Mutating an antibody Fv against a DUF507 protein

Target, a DUF507 domain-containing protein from an Acidobacteriota bacterium: MRLTSDEIEFLSRKIVKTLVAEGKLEVDSQPRVMGDIMKVITDEMSVEDRLNEEVRAVLMQHAAEMERSNMSYTDMFKMLKKKMAKEKGIIL

Starting antibody Fv: VH: EVQLVESGGGLVKPGGSLRLSCAASGYTFTYFFIHWVRQAPGKGLEWIGYIDPENGTTHYNEKFKTRFTISVDKAKNSAYLQMNSLRAEDTAVYYCTRHSPTGWSFAYWGQGTLVTVSS VL: DIQMTQSPSSLSASVGDRVTITCRASEDIDDDLAWYQQKPGKVPKLLIYDADKLQTGVPSRFSGTGSGTDYTLTISSLQPEDVATYFCQQGLRSPYTFGQGTKLEIK

In silico complex, binder last:
Amino acid sequence: MRLTSDEIEFLSRKIVKTLVAEGKLEVDSQPRVMGDIMKVITDEMSVEDRLNEEVRAVLMQHAAEMERSNMSYTDMFKMLKKKMAKEKGIIL
Amino acid sequence: EVQLVESGGGLVKPGGSLRLSCAASGYTFTYFFIHWVRQAPGKGLEWIGYIDPENGTTHYNEKFKTRFTISVDKAKNSAYLQMNSLRAEDTAVYYCTRHSPTGWSFAYWGQGTLVTVSS
Amino acid sequence: DIQMTQSPSSLSASVGDRVTITCRASEDIDDDLAWYQQKPGKVPKLLIYDADKLQTGVPSRFSGTGSGTDYTLTISSLQPEDVATYFCQQGLRSPYTFGQGTKLEIK
């Protein structure tokens, strides 16, 4: 499931506000912590996007082999994506 | 003390471009977001967007996203507002702001820079 | 977008009067509400944050109350230097919208 940038911002702000209200967070800049949380969430969400681009690049490099295989682009994409995700330790 | 100083305002024709600057001092620049807010003459306030200077992450009011771009130069402790395809309704005083250490409210404001879009 | 509606648009009051200004959000903003003062020819100044917390250096005659969608700024005893336009702002979700403003004048 993908979060929009608006949802990431809202969630990150809510996390910081809740932790401060519960006395579990004391920092020099609450917005700095919010910014760090937003970055972590954004980076995690973009991991799959980067993987998809790598998969597309590999399939483009082997376009001739793909045509000879008689396997659909979609099926090849899914299979290669799953293989590359496993190799990189990415959880889909 | 915390200080924000805007510059780069002026007269520009419709369809033109202008880059505003916001020089920040008196605090650790990467610890706080820089927001841009504008106020048309005799009107209310309108939030434009922000940038996180630590990593360059931006967020925009959708109204401006296609025409306005926020950026930073960490070495100069400065933020910028690039405005393209300017229209008469973009005539306003443009402020950069910083929020407080304990919240999202705008505790610090520059003195503003006037942008006039007119033939 | 969350719309912020202030009432009244303008008012006149005498020195020493208790003044109230209201701000209504189009949805629950979870007390994420700020009040700003803008004196003629000056930049906005933060008065109240998180609905009821007084910003450092703001006189104690200013206070904020409210919850949910309805918020109020109160000046307990109006002073001549309080002539300004007052804005509320929600900070819950982008875009961070302001009210239209309330212009306060001395009779």
């Amino acid at each position: 499931m993908r979060l929009t940038s608006d949802e990431i911002e809202f969630l990150s702000r809510k996390i910081v506000k809740t932790l401060v209200a519960e006395g579990k967070l004391e920092v020099d800049s609450q917005p700095r912590v919010m910014g760090d949380i937003m970055k972590v969430i954004t980076d995690e969400m973009s991991v799959e996007d980067r993987l998809n681009e790598e998969v597309r690049a590999v399939l483009m490099q082997h376009a001739a082999e793909m045509e000879r295989s008689n396997m659909s682009y979609t099926d090849m994409f899914k299979m290669l994506k799953k293989k590359m995700a496993k190799e990189k330790g990415i959880i889909l | 003390e915390v200080q924000l100083v805007e510059s780069g305002g002026g007269l520009v024709k419709p369809g033109g471009s202008l880059r505003l600057s916001c020089a920040a001092s008196g605090y650790t620049f990467t610890y706080f977001f820089i927001h841009w807010v504008r106020q048309a003459p005799g009107k209310g306030l309108e939030w434009i967007g922000y940038i996180d200077p630590e990593n360059g992450t931006t967020h925009y009011n959708e109204k401006f996203k296609t025409r306005f771009t926020i950026s930073v130069d960490k070495a100069k402790n400065s933020a910028y507002l690039q405005m393209n395809s300017l229209r008469a309704e973009d005539t306003a005083v443009y402020y950069c702001t910083r929020h407080s250490p304990t919240g999202w409210s705008f505790a610090y404001w520059g003195q503003g820079t006037l942008v006039t879009v007119s033939s | 977008d969350i719309q912020m509606t202030q009432s009244p648009s303008s008012l006149s009051a005498s020195v020493g009067d208790r003044v109230t200004i209201t701000c209504r959000a189009s949805e629950d903003i979870d007390d994420d509400l700020a009040w700003y003062q803008q004196k003629p020819g000056k930049v906005p100044k933060l008065l109240i944050y998180d609905a009821d917390k007084l910003q450092t250096g703001v006189p104690s005659r200013f206070s904020g109350t409210g919850s949910g969608t309805d918020y109020t700024l109160t000046i307990s005893s109006l002073q001549p230097e309080d002539v300004a336009t007052y804005f509320c702002q929600q900070g819950l979700r982008s875009p961070y919208t302001f009210g239209q403003g309330t212009k306060l004048e001395i009779k």

Antibody residues carry H: or L: for the heavy or light chain, target residues have no prefix, and numbering is sequential along each chain. All the complexes are models, and every binding outcome is predicted from them rather than measured.

The site is mostly helical. The light chain meets a stretch bearing Glu9, Phe10 and the basic Arg13, Lys14 and Lys17. The heavy chain also reaches Glu9, and covers the loop at Ser29 and the helix running from Gln30 to Lys39. Each mutant is built on and compared with the working design, the best so far.

1. H:G103A adds a methyl group to a CDR-H3 glycine that grazes Pro31. Computed binding is essentially unchanged, so glycine stays. The alanine finds no lasting contact with the target.

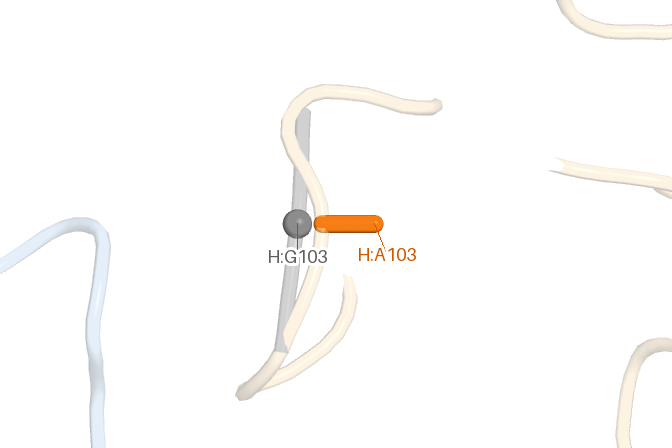
H:G103A, with old side chains gray, new ones orange and target residues blue in the close-ups, though none is near enough to draw here. Only one of the repeated predictions is pictured each time, with dashes for its possible hydrogen bonds; some don't hold up in repeat predictions, and the text doesn't count them.

2. H:E54K reverses the charge of a CDR-H2 glutamate lying against Arg32. Computed binding goes up, and this becomes the working design. The lysine still touches Arg32 and forms a salt bridge with Asp36, while H:Trp104 gains a hydrogen bond to Glu9. Pairing with Asp36 probably outweighs the repulsion from Arg32.

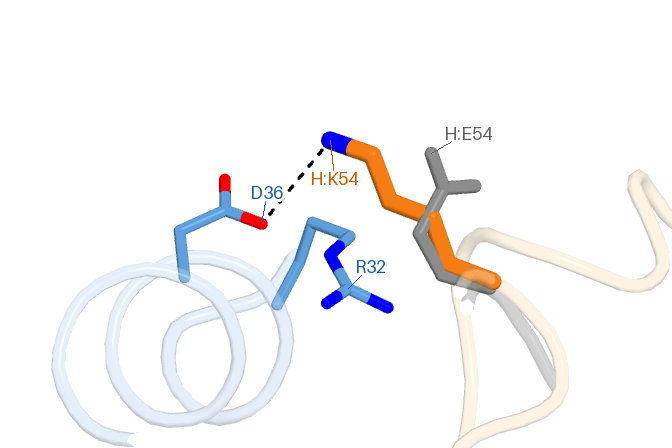
H:E54K with target Arg32 and Asp36.

3. L:D30E lengthens a CDR-L1 aspartate that forms salt bridges with Lys14 and Lys17. The mutation is predicted to be tolerated without benefit and is not kept. Glutamate bridges only to Lys14, but preserving negative charge beside this basic patch may be enough.

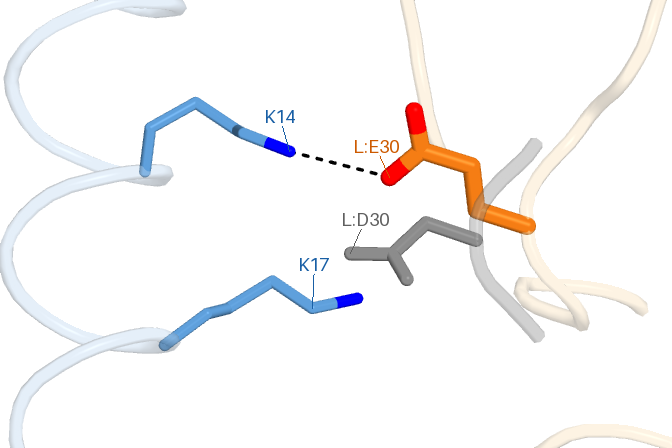
L:D30E with target Lys14 and Lys17.

4. H:Y31E and H:H99Q are combined with L:D30E. The backbone of H:Tyr31 hydrogen-bonds to Ser29, H:His99 rests on Pro31, and L:Asp30 pairs with Lys14 and Lys17. The set is computed to be favorable, and all three are carried forward. H:Glu31 keeps the backbone bond and reaches Arg32, H:Gln99 stays on Pro31, and L:Glu30 pairs with Lys14. H:Thr102 gains a backbone bond to Lys17, although other contacts go, including the H:Trp104 bond to Glu9. Since L:D30E alone was neutral, the heavy-chain mutations probably contribute, perhaps by placing an acid near Arg32.

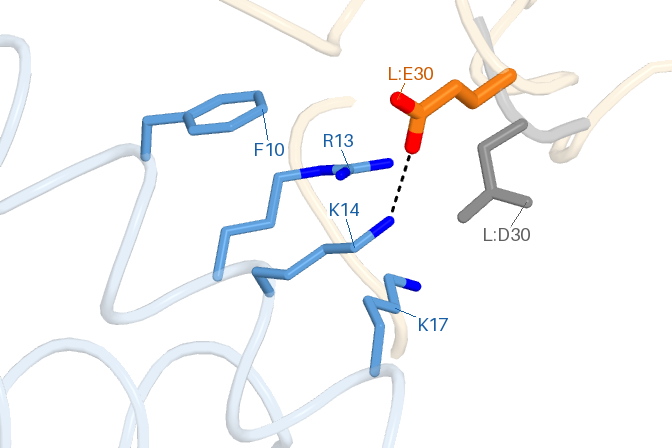
L:D30E with target Phe10, Arg13, Lys14 and Lys17.

5. H:F32I, H:T102S and H:G103W alter CDR-H1 and CDR-H3. The phenylalanine touches Ser29, the threonine touches Gln30 and bonds through its backbone to Lys17, and the glycine skims Lys17 and Pro31. Computed binding goes down, and the mutant is dropped. Isoleucine shifts to Pro31, serine retains only faint contacts, and tryptophan finds no steady partner. H:Glu31 also loses Ser29 and Arg32, suggesting that both loops sit less well.

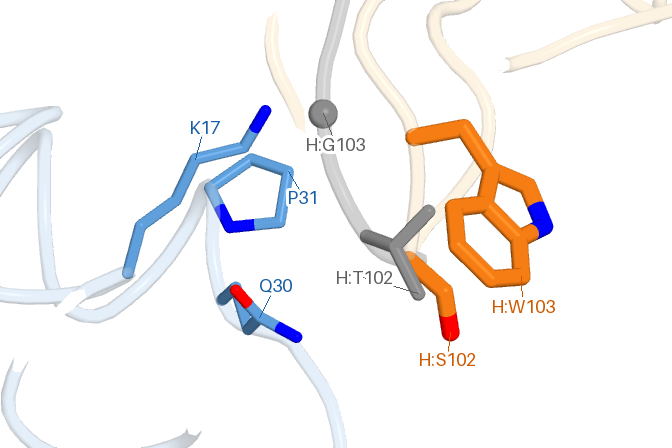
H:G103W and H:T102S with target Lys17, Gln30 and Pro31.

6. H:E31V, H:Y50H and H:P101Q replace residues that hydrogen-bond to Ser29, Glu9 and Gln30, respectively. Computed binding holds level, and the working design stands. These bonds all survive, and glutamine adds one to the backbone of Asp28, but valine loses the glutamate's contact with Arg32 and histidine the tyrosine's with Met38. Gains and losses may cancel.

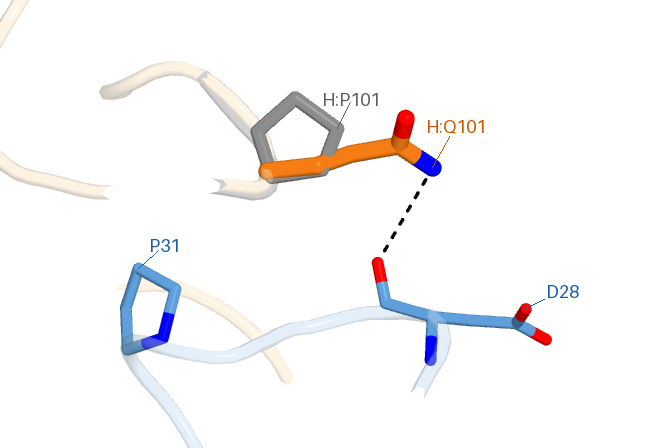
H:P101Q with target Asp28 and Pro31.

7. L:D52S removes a charge from a CDR-L2 position with no stable target contact. It is computed to be neutral and is not adopted. Serine makes no steady contact either, which probably explains the indifference.

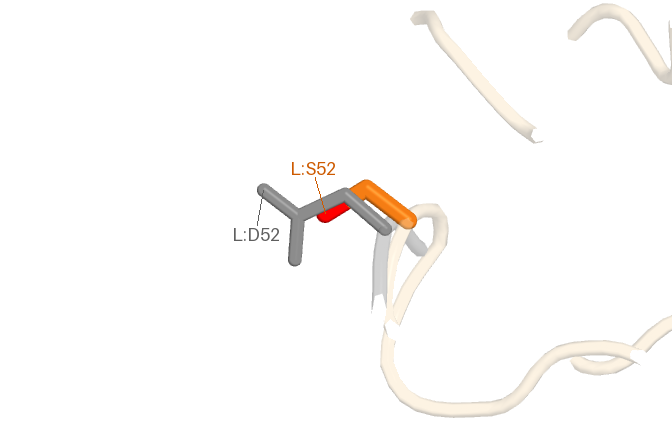
L:D52S, with no target residue near enough to draw.

8. H:N55Y puts an aromatic ring in place of a CDR-H2 asparagine touching Lys39. Computed binding stays about the same, so asparagine remains. Tyrosine lies against Asp36 and Lys39 and hydrogen-bonds to Asp36. The contacts do not explain why this brings no gain.

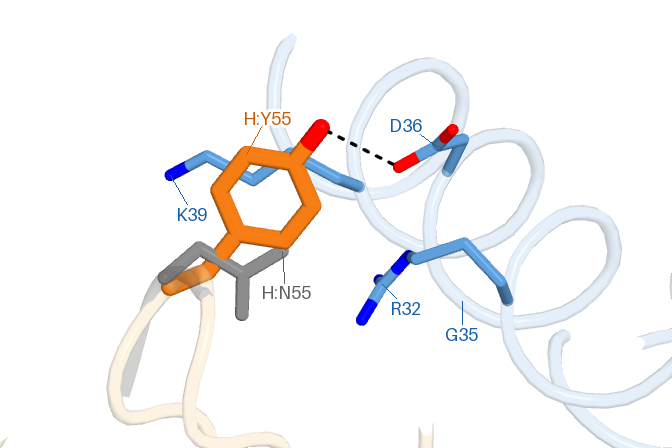
H:N55Y with target Arg32, Gly35, Asp36 and Lys39.

9. H:E31G and H:F32Y join H:N55Y. Beforehand, the glutamate contacts Ser29 and Arg32, the phenylalanine Ser29, and the asparagine Lys39. The combination is predicted to be tolerated but no better, and is set aside. H:Tyr55 again bonds to Asp36, H:Tyr32 touches Ser29, and CDR-H3 loses some packing. Even glycine keeps the bond to Ser29, as one might expect of a backbone interaction.

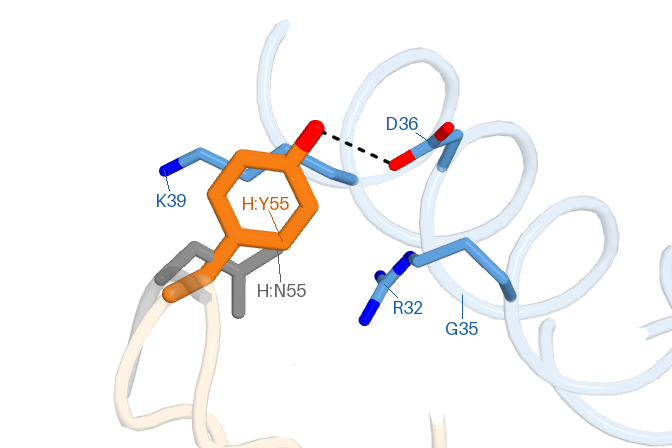
H:N55Y in this combination, with target Arg32, Gly35, Asp36 and Lys39.

10. H:F32H, H:F33Y and L:Y96H exchange aromatic rings. The phenylalanines lie against Ser29 and Gly35, respectively, and the tyrosine both touches and hydrogen-bonds to Glu9. The mutant is computed to be unfavorable and is discarded. H:Tyr33 gains bonds to the backbone of Pro31 and Gly35, but H:His32 hardly reaches Ser29, and L:His96 keeps its bond without the packing. As in mutant 5, H:Glu31 loses its bond to Ser29, so a loosened CDR-H1 is a plausible cause.

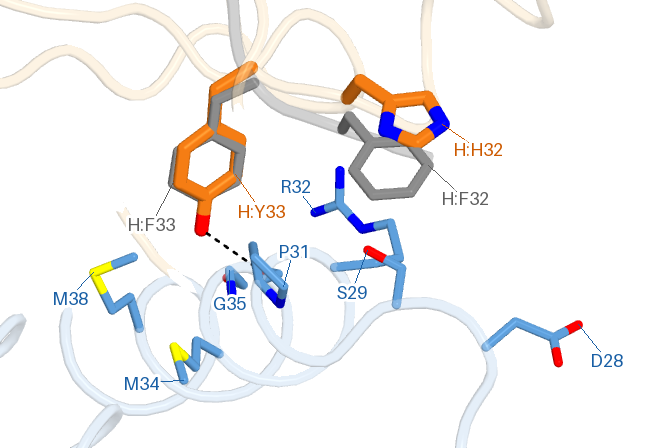
H:F33Y and H:F32H with target residues including Ser29, Pro31, Gly35 and Met38.

11. H:T30L, H:E31D and L:G91A change residues whose backbones bond to Arg32 and Ser29, plus a glycine that brushes Arg13. Computed binding shows little change, and none is kept. The backbone bonds persist and alanine adds one to Arg13, while aspartate lacks the glutamate's contact with Arg32. New light-chain bonds may offset the contacts that CDR-H3 loses with Lys17 and Pro31.

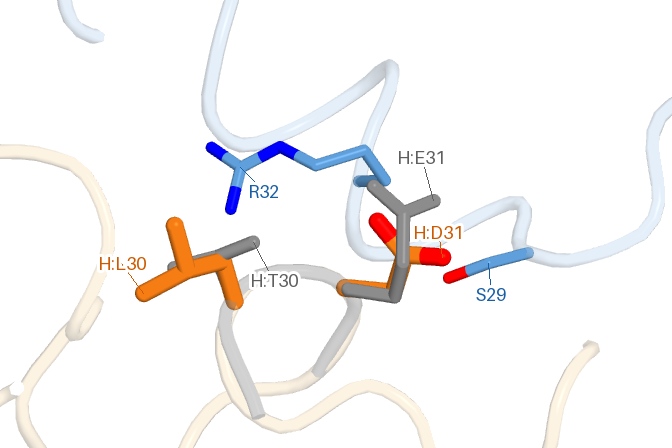
H:E31D and H:T30L with target Ser29 and Arg32.

12. H:E31R, H:D52T and L:D32R replace three acids. H:Glu31 contacts Ser29 and Arg32, H:Asp52 forms a salt bridge with Arg32, and L:Asp32 forms one with Arg13. The set is predicted to be severely damaging and is rejected. The mutant cannot be placed reliably on the target, so its contacts are unknown. Removing salt bridges while adding positive charge opposite arginines probably turns attraction into repulsion.

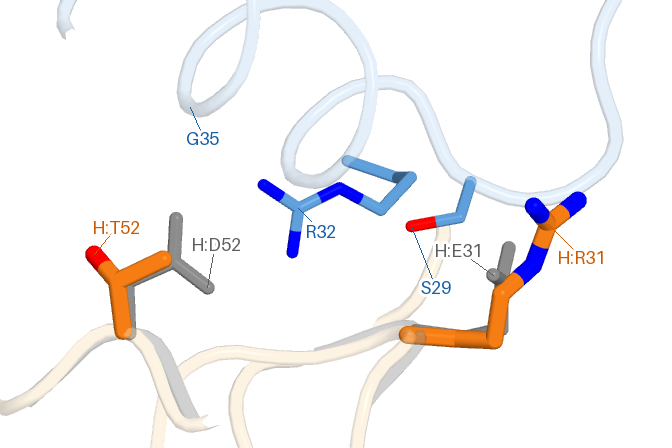
H:E31R and H:D52T laid onto the earlier design's pose, with target Ser29, Arg32 and Gly35.

13. L:D32K, L:G91L and L:L92I change the aspartate paired with Arg13, the glycine near that arginine, and a leucine resting on Phe10. Computed binding goes down sharply, leaving the working design as it was. Isoleucine still touches Phe10 and CDR-L3 gains hydrogen bonds to Arg13, but the salt bridge is gone and the new lysine sits against Lys17. Charge reversal at L:Asp32, shared with mutant 12, is the likeliest cause, though it is never tested alone.

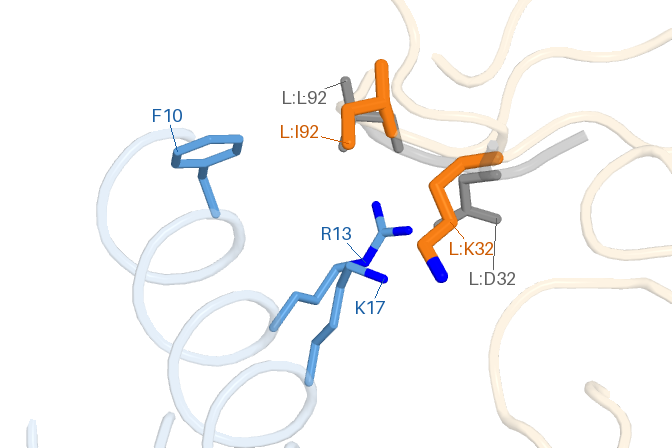
L:L92I and L:D32K with target Phe10, Arg13 and Lys17.

14. H:N55Y comes with H:S100V and H:W104N. The asparagine touches Lys39, the serine grazes Pro31, and the tryptophan lies on Pro31 and Met34. This mutant is predicted to be advantageous and becomes the working design. Tyrosine bonds to Asp36, while the new CDR-H3 residues touch the target only lightly. The H:Thr102 backbone switches from Lys17 to Arg13, H:Phe32 gains Pro31, and H:His59 bonds to Ser5. Because H:N55Y alone was neutral, the CDR-H3 mutations probably matter, perhaps by letting the loop settle differently.

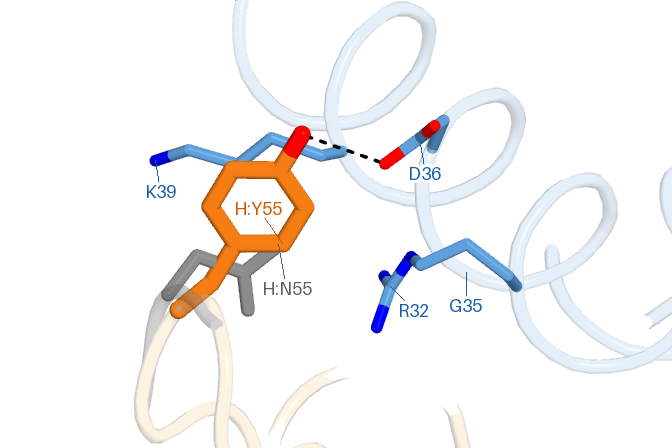
H:N55Y in this mutant, with target Arg32, Gly35, Asp36 and Lys39.

15. H:Y55D, H:Q99T and L:Y96W replace the tyrosine bonded to Asp36, the glutamine on Pro31, and the light-chain tyrosine bonded to Glu9. The result is computed to be strongly unfavorable and is not kept. Aspartate forms a salt bridge with Lys39, but threonine and tryptophan scarcely reach their partners. H:Tyr50 also loses its bond to Glu9, and H:Asp52 now lies near the like-charged Asp36. Lost bonds around Glu9 and crowded negative charge may both contribute.

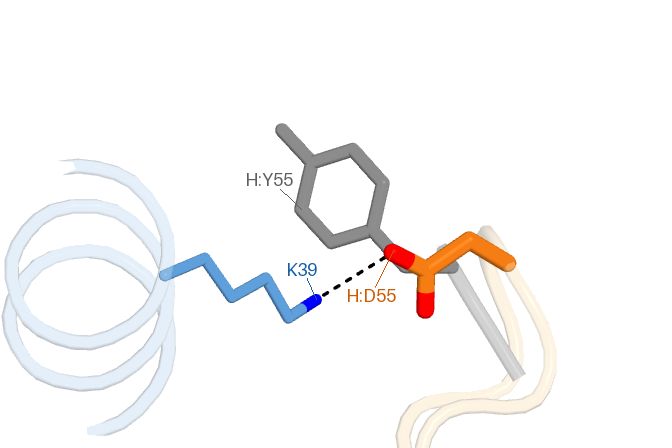
H:Y55D with target Lys39, the old binder laid onto the new pose.

Mutant 14 is the best overall, with predicted binding far better than at the start and a confidently modeled interface. It carries H:Y31E, H:E54K, H:N55Y, H:H99Q, H:S100V, H:W104N and L:D30E.

Final design: VH: EVQLVESGGGLVKPGGSLRLSCAASGYTFTEFFIHWVRQAPGKGLEWIGYIDPKYGTTHYNEKFKTRFTISVDKAKNSAYLQMNSLRAEDTAVYYCTRQVPTGNSFAYWGQGTLVTVSS VL: DIQMTQSPSSLSASVGDRVTITCRASEDIEDDLAWYQQKPGKVPKLLIYDADKLQTGVPSRFSGTGSGTDYTLTISSLQPEDVATYFCQQGLRSPYTFGQGTKLEIK

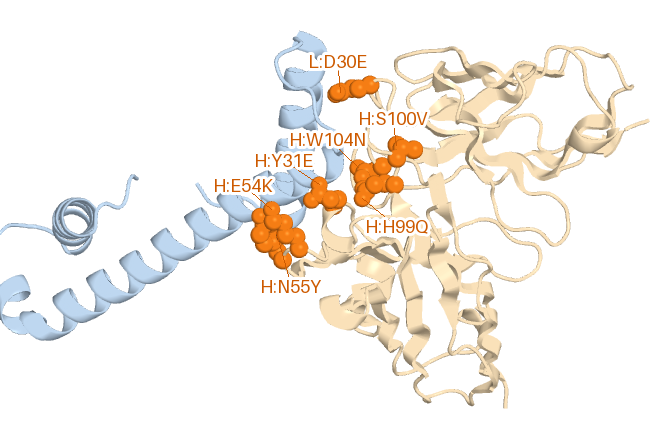
The whole final complex, with the target pale blue, the binder pale orange and side chains that differ from the start as orange spheres.

The predictions favor charges matched locally to this target: acids at L:30 and L:32 facing Arg13, Lys14 and Lys17, H:Asp52 facing Arg32, and H:Lys54 reaching Asp36. That lysine is the only gain traced to a single mutation. Around Glu9 they favor hydrogen-bond donors such as H:Tyr50 and L:Tyr96, with H:His59 on Ser5 and Asp6, and L:Leu92 and L:Arg93 against Phe10. Near Ser29 and Pro31 they favor phenylalanine or tyrosine at H:32, alongside H:Gln99. H:Tyr55, H:Val100 and H:Asn104 are favored as a set.

Positions H:30, H:31 and H:101 bond through their backbones and accept quite different side chains. The changes to avoid, all inferred from combined mutations, are positive charge at L:32, isoleucine or histidine at H:32, and those that strip Glu9 or Arg32 of their partners. Extra contacts alone do not guarantee better predicted binding.